A binder for this site on the DUF2218 domain-containing protein from Donghicola has to meet two kinds of chemistry at once. Lysines, arginines and histidines offer charge and hydrogen bonds, while neighbouring phenylalanines offer nonpolar rings. Covering the rings risks stripping water from the polar groups, which then need new partners.

Target sequence: MKTFTIFRTDNASRYLQQLCKHFQHKTEVVFTATEGRCVFDVATAQMIAGDDLLKVTIEAEDAAGLERGQNVIWKHLERFAFRESLPAPDWQIV

Starting binder: MTAIEWAEKAYDESKEIIEKLIKDPSTPSFIRNSLSRFRRLIRAVRENGEEQAEEAIAGLGFDEEKLQQEAVMALDLIEDYLNQ

Co-folded model of the target and the binder:
């Protein structure tokens, strides 16, 4: 099962790197300034940073894993993006 | 709000559990070490006033972004440990 969301921000690469640097202490993470992949226990997050957007895709085997991966990403992004008021994500089915 | 102010708020909201976990001999070392470091950084900020806070944490090898990352890590460790 896959969902995605797009965050509109000029700081997409910074947030991607903050998220990946944080999670690499806990799990398997591979990233560059513009692409990242985090493998959590029940979900995988893939991120792509453009100039004015951060696209996040969450993949899981079931709805519970999907929701957990979505919440983990949003909780941490909200913390790193404290200087701007990003809207809560609206996850779209792929 | 600044990254230092964010971290101070996070510390204040979790201070009771941070102190309890640091004192508890059964707390795993990697958790105790992370929480102790977070507490030490916040104490450095407060002892020197906000205007010198960046200089105070620089003496410990941190800048404001790293302090916020440390705060986020500490919160994660608490949440994961207590929800087991």
């Amino acid at each position: 099962m896959k969902t995605f969301t797009i965050f509109r921000t000029d700081n997409a690469s910074r947030y991607l790197q903050q998220l990946c640097k944080h999670f690499q202490h806990k799990t398997e993470v591979v990233f560059t300034a513009t692409e990242g992949r985090c493998v959590f226990d029940v979900a995988t997050a893939q991120m792509i940073a453009g100039d004015d957007l951060l696209k996040v895709t969450i993949e899981a085997e079931d709805a519970a894993g999907l929701e957990r991966g979505q919440n983990v990403i949003w909780k941490h992004l909200e913390r790193f993006a404290f200087r701007e008021s990003l809207p809560a994500p609206d996850w779209q089915i792929v | 709000m600044t990254a230092i102010e964010w971290a101070e708020k996070a510390y204040d909201e979790s201070k009771e559990i941070i102190e309890k976990l640091i004192k508890d001999p059964s707390t795993p070392s990697f958790i105790r070490n992370s929480l102790s470091r977070f507490r030490r950084l916040i104490r450095a900020v407060r002892e020197n006033g906000e205007e010198q806070a960046e200089e105070a944490i620089a003496g410990l090898g941190f800048d404001e972004e790293k302090l916020q990352q440390e705060a986020v890590m500490a919160l994660d460790l608490i949440e994961d440990y207590l929800n087991q």

The binder is an 84-residue helical miniprotein that faces the target mainly with its fourth helix. Each design is compared with the parent, the best design up to that point. All structures and binding outcomes here are a model's predictions, not measurements.

## Design 1: binder Val72 and Glu79

Isoleucine goes in place of Val72, which rests against target His22, Arg79 and Phe80, and alanine in place of Glu79, which forms salt bridges with target Lys75 and Arg79. The design scores far below the parent, and no reliable complex emerges. Crowding by the extra carbon, loss of the acid, or both could be responsible.

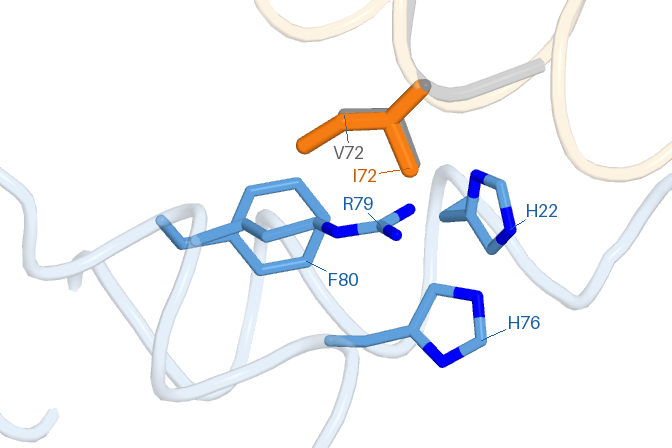
Isoleucine in place of Val72 near target His22, His76, Arg79 and Phe80, with the old side chain gray, the new one orange and target residues blue. Only one of the repeated predictions is pictured each time, with dashes for its possible hydrogen bonds; only those that persist from model to model count as bonds in the text.

## Design 2: binder Trp6

Tyrosine stands in place of Trp6, a first-helix residue lying against target Arg79 and Phe82. The mutation is predicted to be very harmful, leaving the binding mode uncertain. The smaller ring probably cannot cover both an arginine and a phenylalanine as the broad indole does.

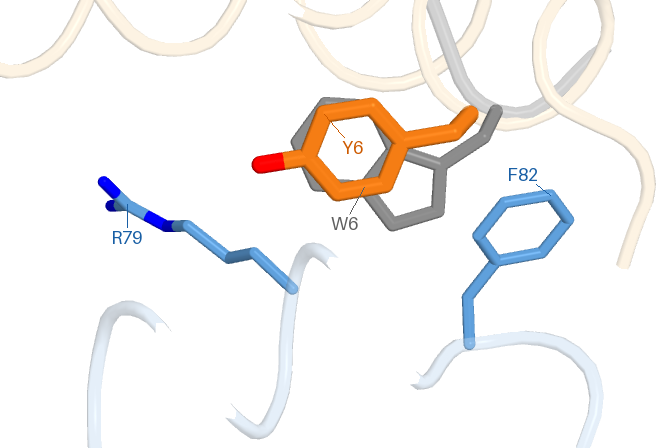
Tyrosine in place of Trp6, overlaid on the parent's pose beside target Arg79 and Phe82.

## Design 3: binder Gln68

This design has tyrosine in place of Gln68, which hydrogen-bonds to the backbone of target Arg79 and touches target Phe82. It underperforms badly in silico, with no dependable placement on the target. A long, rigid ring may be too bulky so close to the target's backbone.

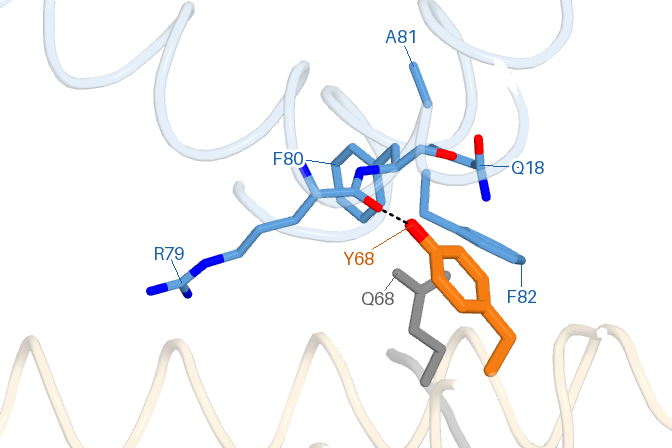
Tyrosine in place of Gln68, with target Gln18, Arg79, Phe80, Ala81 and Phe82.

## Design 4: binder Glu64 and Gln68

Glutamine in place of Glu64, the salt-bridge partner of target Arg83, accompanies arginine in place of Gln68, the neighbour of target Arg79 and Phe82. The pair scores far below the parent and yields no trustworthy pose. Both mutations make the binder more positive opposite target arginines, so repulsion is plausible, though their effects cannot be separated.

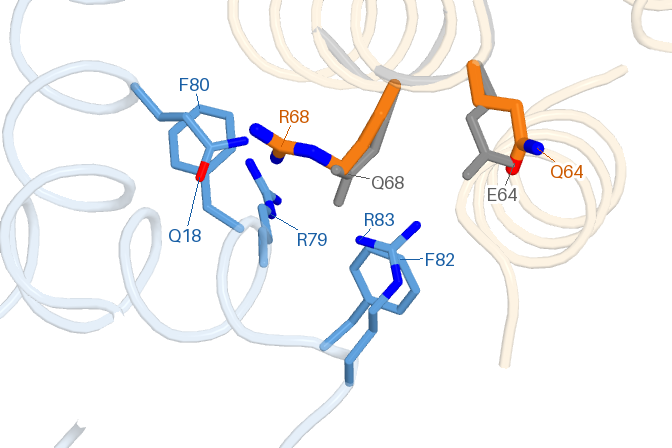
Arginine in place of Gln68 and glutamine in place of Glu64, overlaid on the parent's pose with target Gln18, Arg79, Phe80, Phe82 and Arg83.

## Design 5: binder Glu64

Methionine in place of Glu64 puts a nonpolar chain where the acid pairs with target Arg83. The prediction is strongly harmful, and the complex is no longer well defined. Both designs that neutralize this position fare poorly, suggesting that the starting interface depends on its charge.

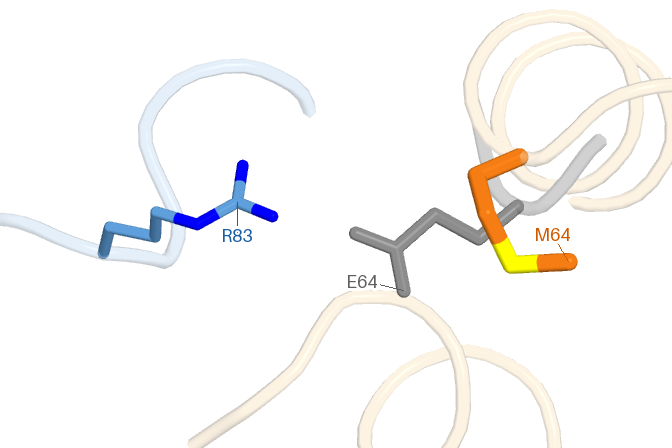
Methionine in place of Glu64, beside target Arg83.

## Design 6: binder Glu79

Here histidine sits in place of Glu79, the acid bridging target Lys75 and Arg79. In silico the design underperforms by a wide margin, without a settled pose. Histidine, like the alanine of design 1, offers no negative charge, which probably leaves these basic groups poorly compensated.

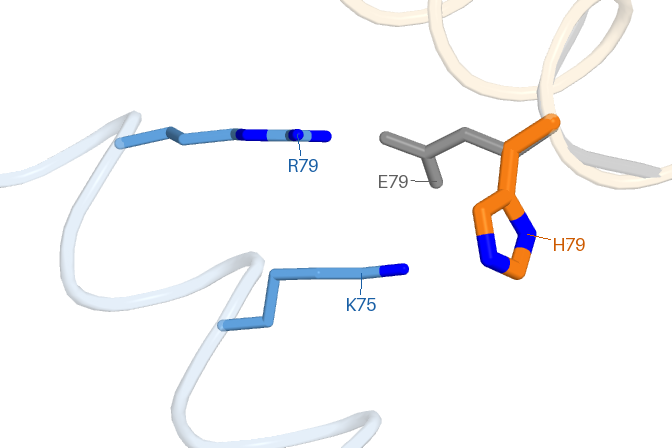
Histidine in place of Glu79, overlaid on the parent's pose with target Lys75 and Arg79.

## Design 7: binder Glu65 and Leu75

Serine comes in place of Glu65, which hydrogen-bonds to target Gln18, and valine in place of Leu75, which leans on target Arg79. Together they are predicted to be very harmful, and the model cannot place the binder with confidence. Either shorter side chain may fail to reach its partner, and valine also suits a helix less well.

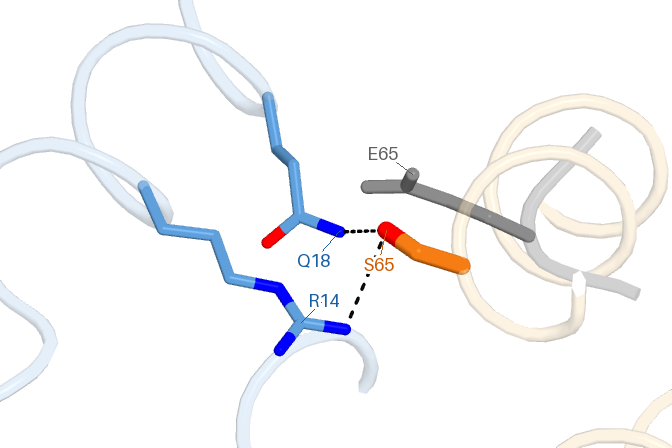
Serine in place of Glu65, near target Arg14 and Gln18.

## Design 8: binder Leu75

Proline in place of Leu75 alters the fourth helix where it meets target Arg79. This design scores far below the parent, with no credible docking arrangement. Proline lacks the amide hydrogen that a helix needs and, like valine, has less reach than leucine, so both backbone and packing may suffer.

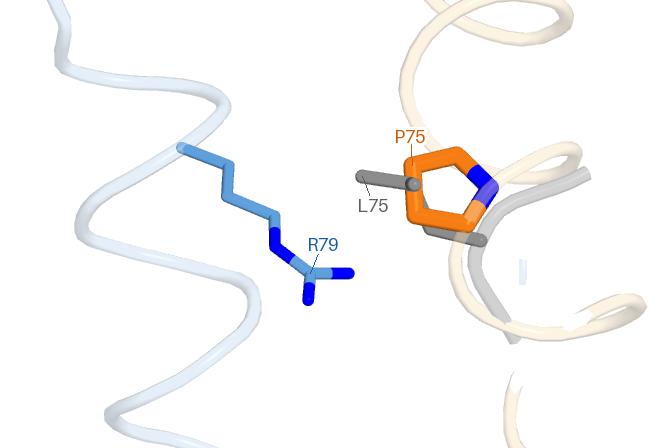
Proline in place of Leu75, beside target Arg79.

## Design 9: binder Gln68

Leucine is tried in place of Gln68, whose contacts are the backbone of target Arg79 and the ring of target Phe82. The design greatly outperforms the parent in silico and becomes the new parent.

Leu68 gives up the hydrogen bond but nestles against both target Phe80 and Phe82. Nearby, binder Glu65 now packs against target Gln18, while binder Gln69 hydrogen-bonds to that residue's backbone and touches target Phe80. The likely lesson is that this spot suits a compact hydrocarbon, which can fit against the rings without tyrosine's bulk or arginine's charge.

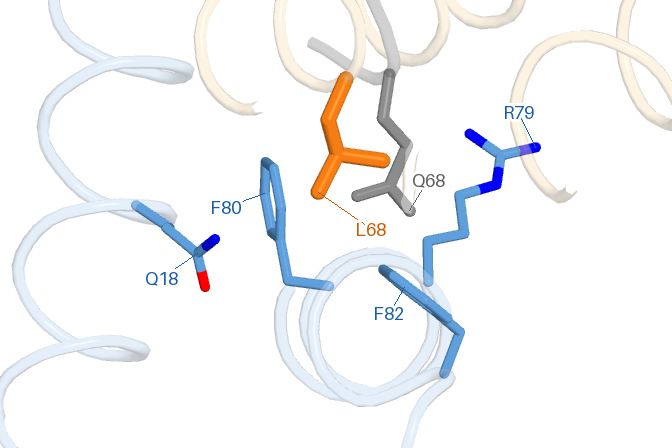
Leucine in place of Gln68, with target Gln18, Arg79, Phe80 and Phe82.

## Design 10: binder Lys20 and Val45

Glutamate in place of Lys20 in the first helix is combined with alanine in place of Val45 in the second; neither original residue has a lasting contact with the target. The design scores clearly above the parent, and both mutations are carried forward. The new residues also stay off the interface, so contacts do not explain the gain. A more negative binder or better helix formation might contribute, but neither mutation is tested alone.

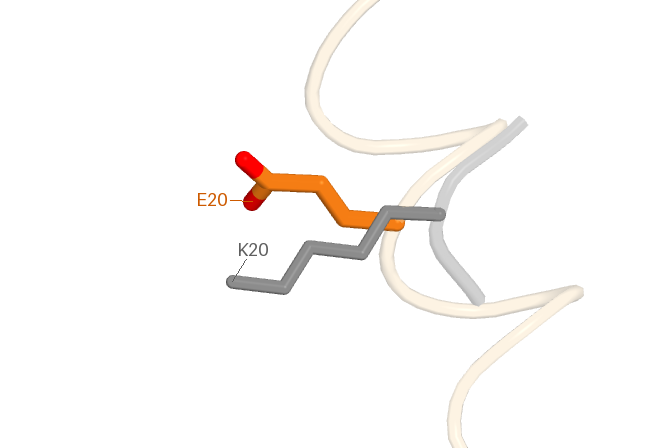
Glutamate in place of Lys20, with no target residue near enough to draw.

## Design 11: binder Met73

Leucine goes in place of Met73, which lies across target His22 and His25. The mutation is predicted to be harmless but no improvement, so the parent stays. Leu73 only grazes target His22, which suggests that methionine's fuller contact adds little.

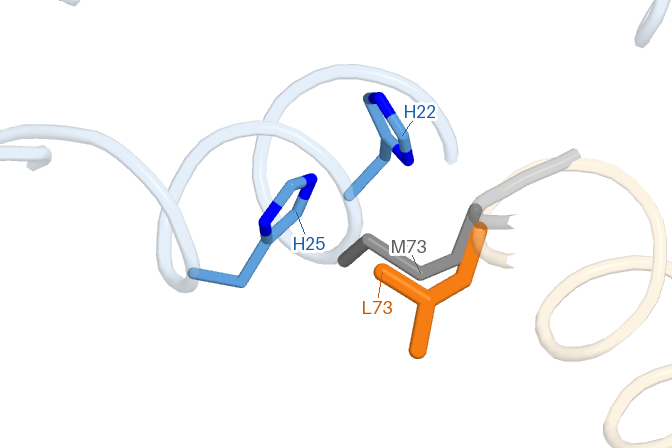
Leucine in place of Met73, near target His22 and His25.

## Design 12: binder Thr2

Valine stands in place of Thr2, a residue in the N-terminal loop that just brushes target Phe82 and Arg83. The design scores far below the parent. Valine makes the same faint contacts, so they do not account for the drop. Threonine often caps the start of a helix with its hydroxyl, and losing such a cap could disturb binder Ala3 and Trp6.

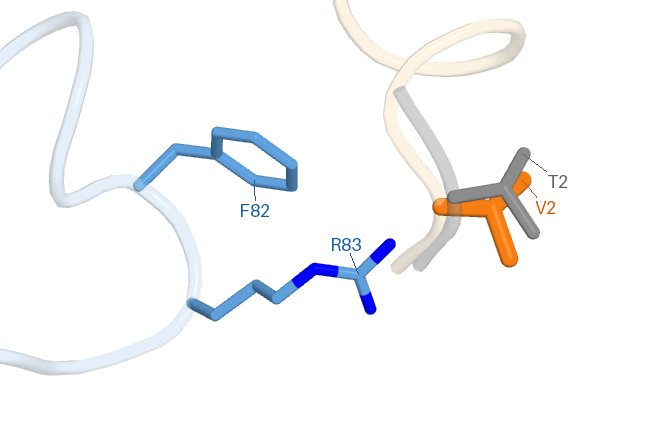
Valine in place of Thr2, near target Phe82 and Arg83.

## Design 13: binder Gln52

Asparagine in place of Gln52 shortens a third-helix side chain with no persistent target contact. It scores level with the parent and is not kept. Asn52 likewise finds no partner on the target, as expected for a conservative mutation outside the interface.

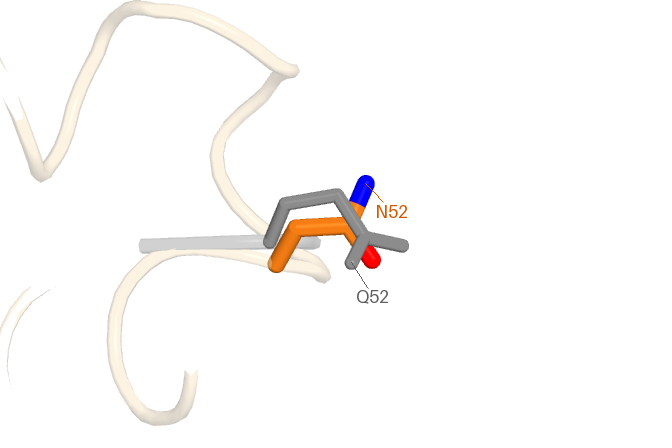
Asparagine in place of Gln52, with no target residue close enough to show.

## Design 14: binder Asp76

This design has glutamate in place of Asp76, which in the parent touches target His22, hydrogen-bonds to target His76 and forms salt bridges with target Lys26 and Lys75. It plainly underperforms in silico. Glu76 hydrogen-bonds to both histidines and still pairs with target Lys26, but loses target Lys75. With the charge unchanged, the longer chain probably positions the carboxylate less well between the lysines.

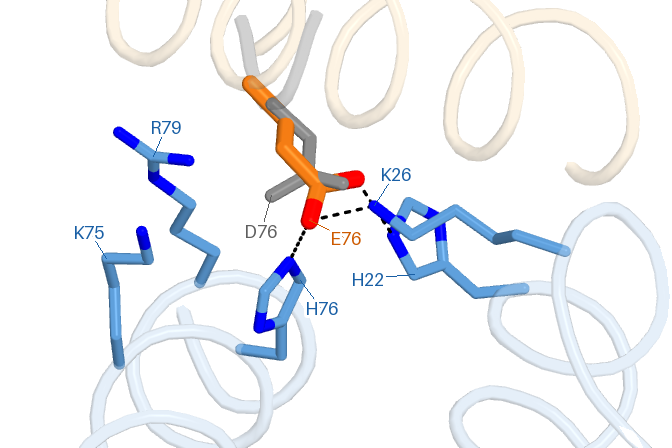
Glutamate in place of Asp76, among target His22, Lys26, Lys75, His76 and Arg79.

## Design 15: binder Gln69

Histidine comes in place of Gln69, which hydrogen-bonds to the backbone of target Gln18 and rests on target Phe80. The mutation is predicted to be very harmful. His69 touches both residues but makes no backbone hydrogen bond, and binder Asp76 loses its packing against target His22. The stiff ring apparently cannot reproduce the flexible amide's geometry.

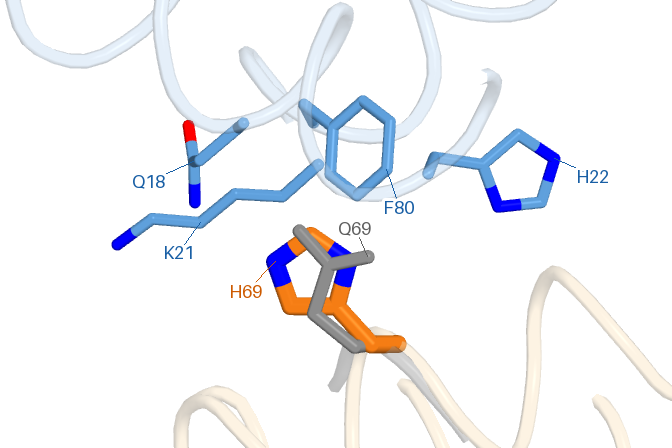
Histidine in place of Gln69, with target Gln18, Lys21, His22 and Phe80.

## Design 16: binder Ile17 and Lys66

Valine in place of Ile17 in the first helix joins glycine in place of Lys66 in the fourth, both at positions without regular target contact. The design scores about the same as the parent, which is retained. Neither new residue engages the target, and any cost of glycine in a helix does not show.

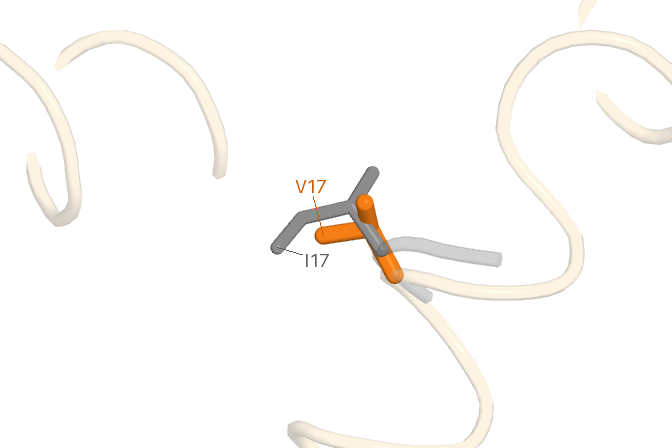
Valine in place of Ile17, with no target residue within drawing range.

## Design 17: binder Ser14 and Met73

Asparagine goes in place of Ser14, a first-helix residue clear of the target, with leucine again in place of Met73, the neighbour of target His22 and His25. The combination is predicted to be harmless, without a gain, and is set aside. Asn14 remains off the interface and Leu73 only skims target His22, echoing design 11.

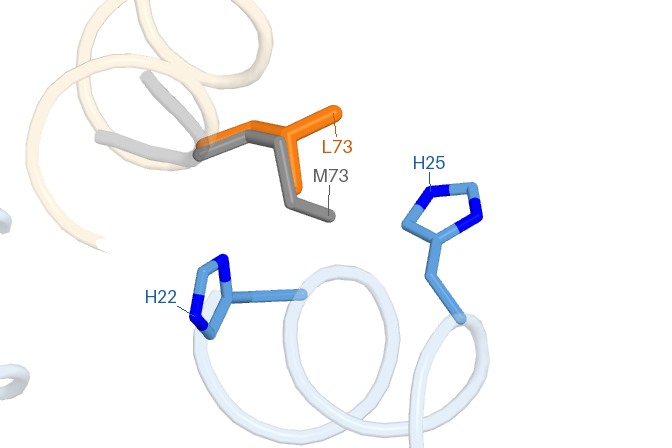
Leucine in place of Met73, beside target His22 and His25.

## Design 18: binder Asp80

Glutamate sits in place of Asp80, which forms a salt bridge with target Lys26. In silico the design matches the parent and does not replace it. The bridge survives, and binder Met73 now also touches that lysine. An acid with a single flexible partner can probably absorb extra length more easily than the closely surrounded Asp76.

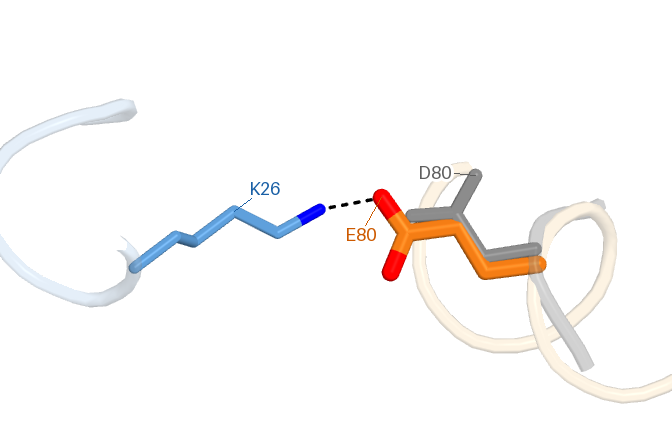
Glutamate in place of Asp80, beside target Lys26.

## What the target asks of a binder

The best design overall is design 10, with leucine in place of Gln68, glutamate in place of Lys20 and alanine in place of Val45. It scores far above the starting binder, and its interface is modelled with confidence.

Final binder: MTAIEWAEKAYDESKEIIEELIKDPSTPSFIRNSLSRFRRLIRAARENGEEQAEEAIAGLGFDEEKLLQEAVMALDLIEDYLNQ

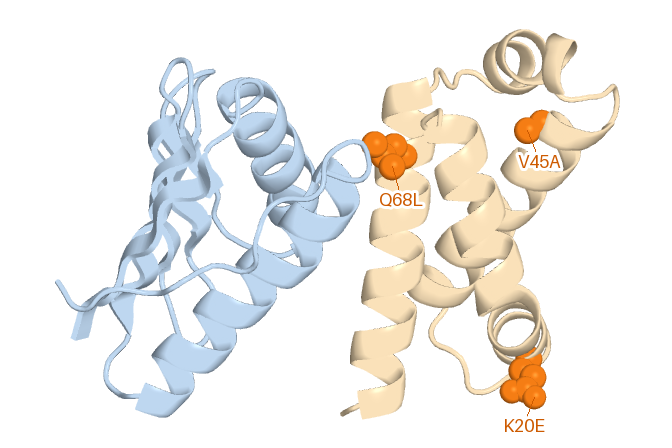
The final complex, with the target pale blue, the binder pale orange and the side chains that differ from the start as orange spheres.

The predictions favor nonpolar cover for target Phe80 and Phe82, with a compact leucine at binder position 68 rather than tyrosine or arginine. Binder Met1, Ala3, Trp6, Val72 and Leu75 extend that cover and take in target Arg79, with tryptophan preferred to tyrosine at 6. Position 73 accepts methionine or leucine.

For the target's basic residues they favor binder acids: the short aspartate at 76, glutamate at 79, and either at 80. Binder Glu64 appears important in the starting design, although its salt bridge is absent from the final interface. Target Gln18 takes hydrogen bonds from binder Glu65 and Gln69, and at 69 the amide is favored over histidine.

The predictions argue against neutralizing the interface acids, putting proline in the fourth helix, and replacing binder Thr2 with valine, however slight its contact with the target.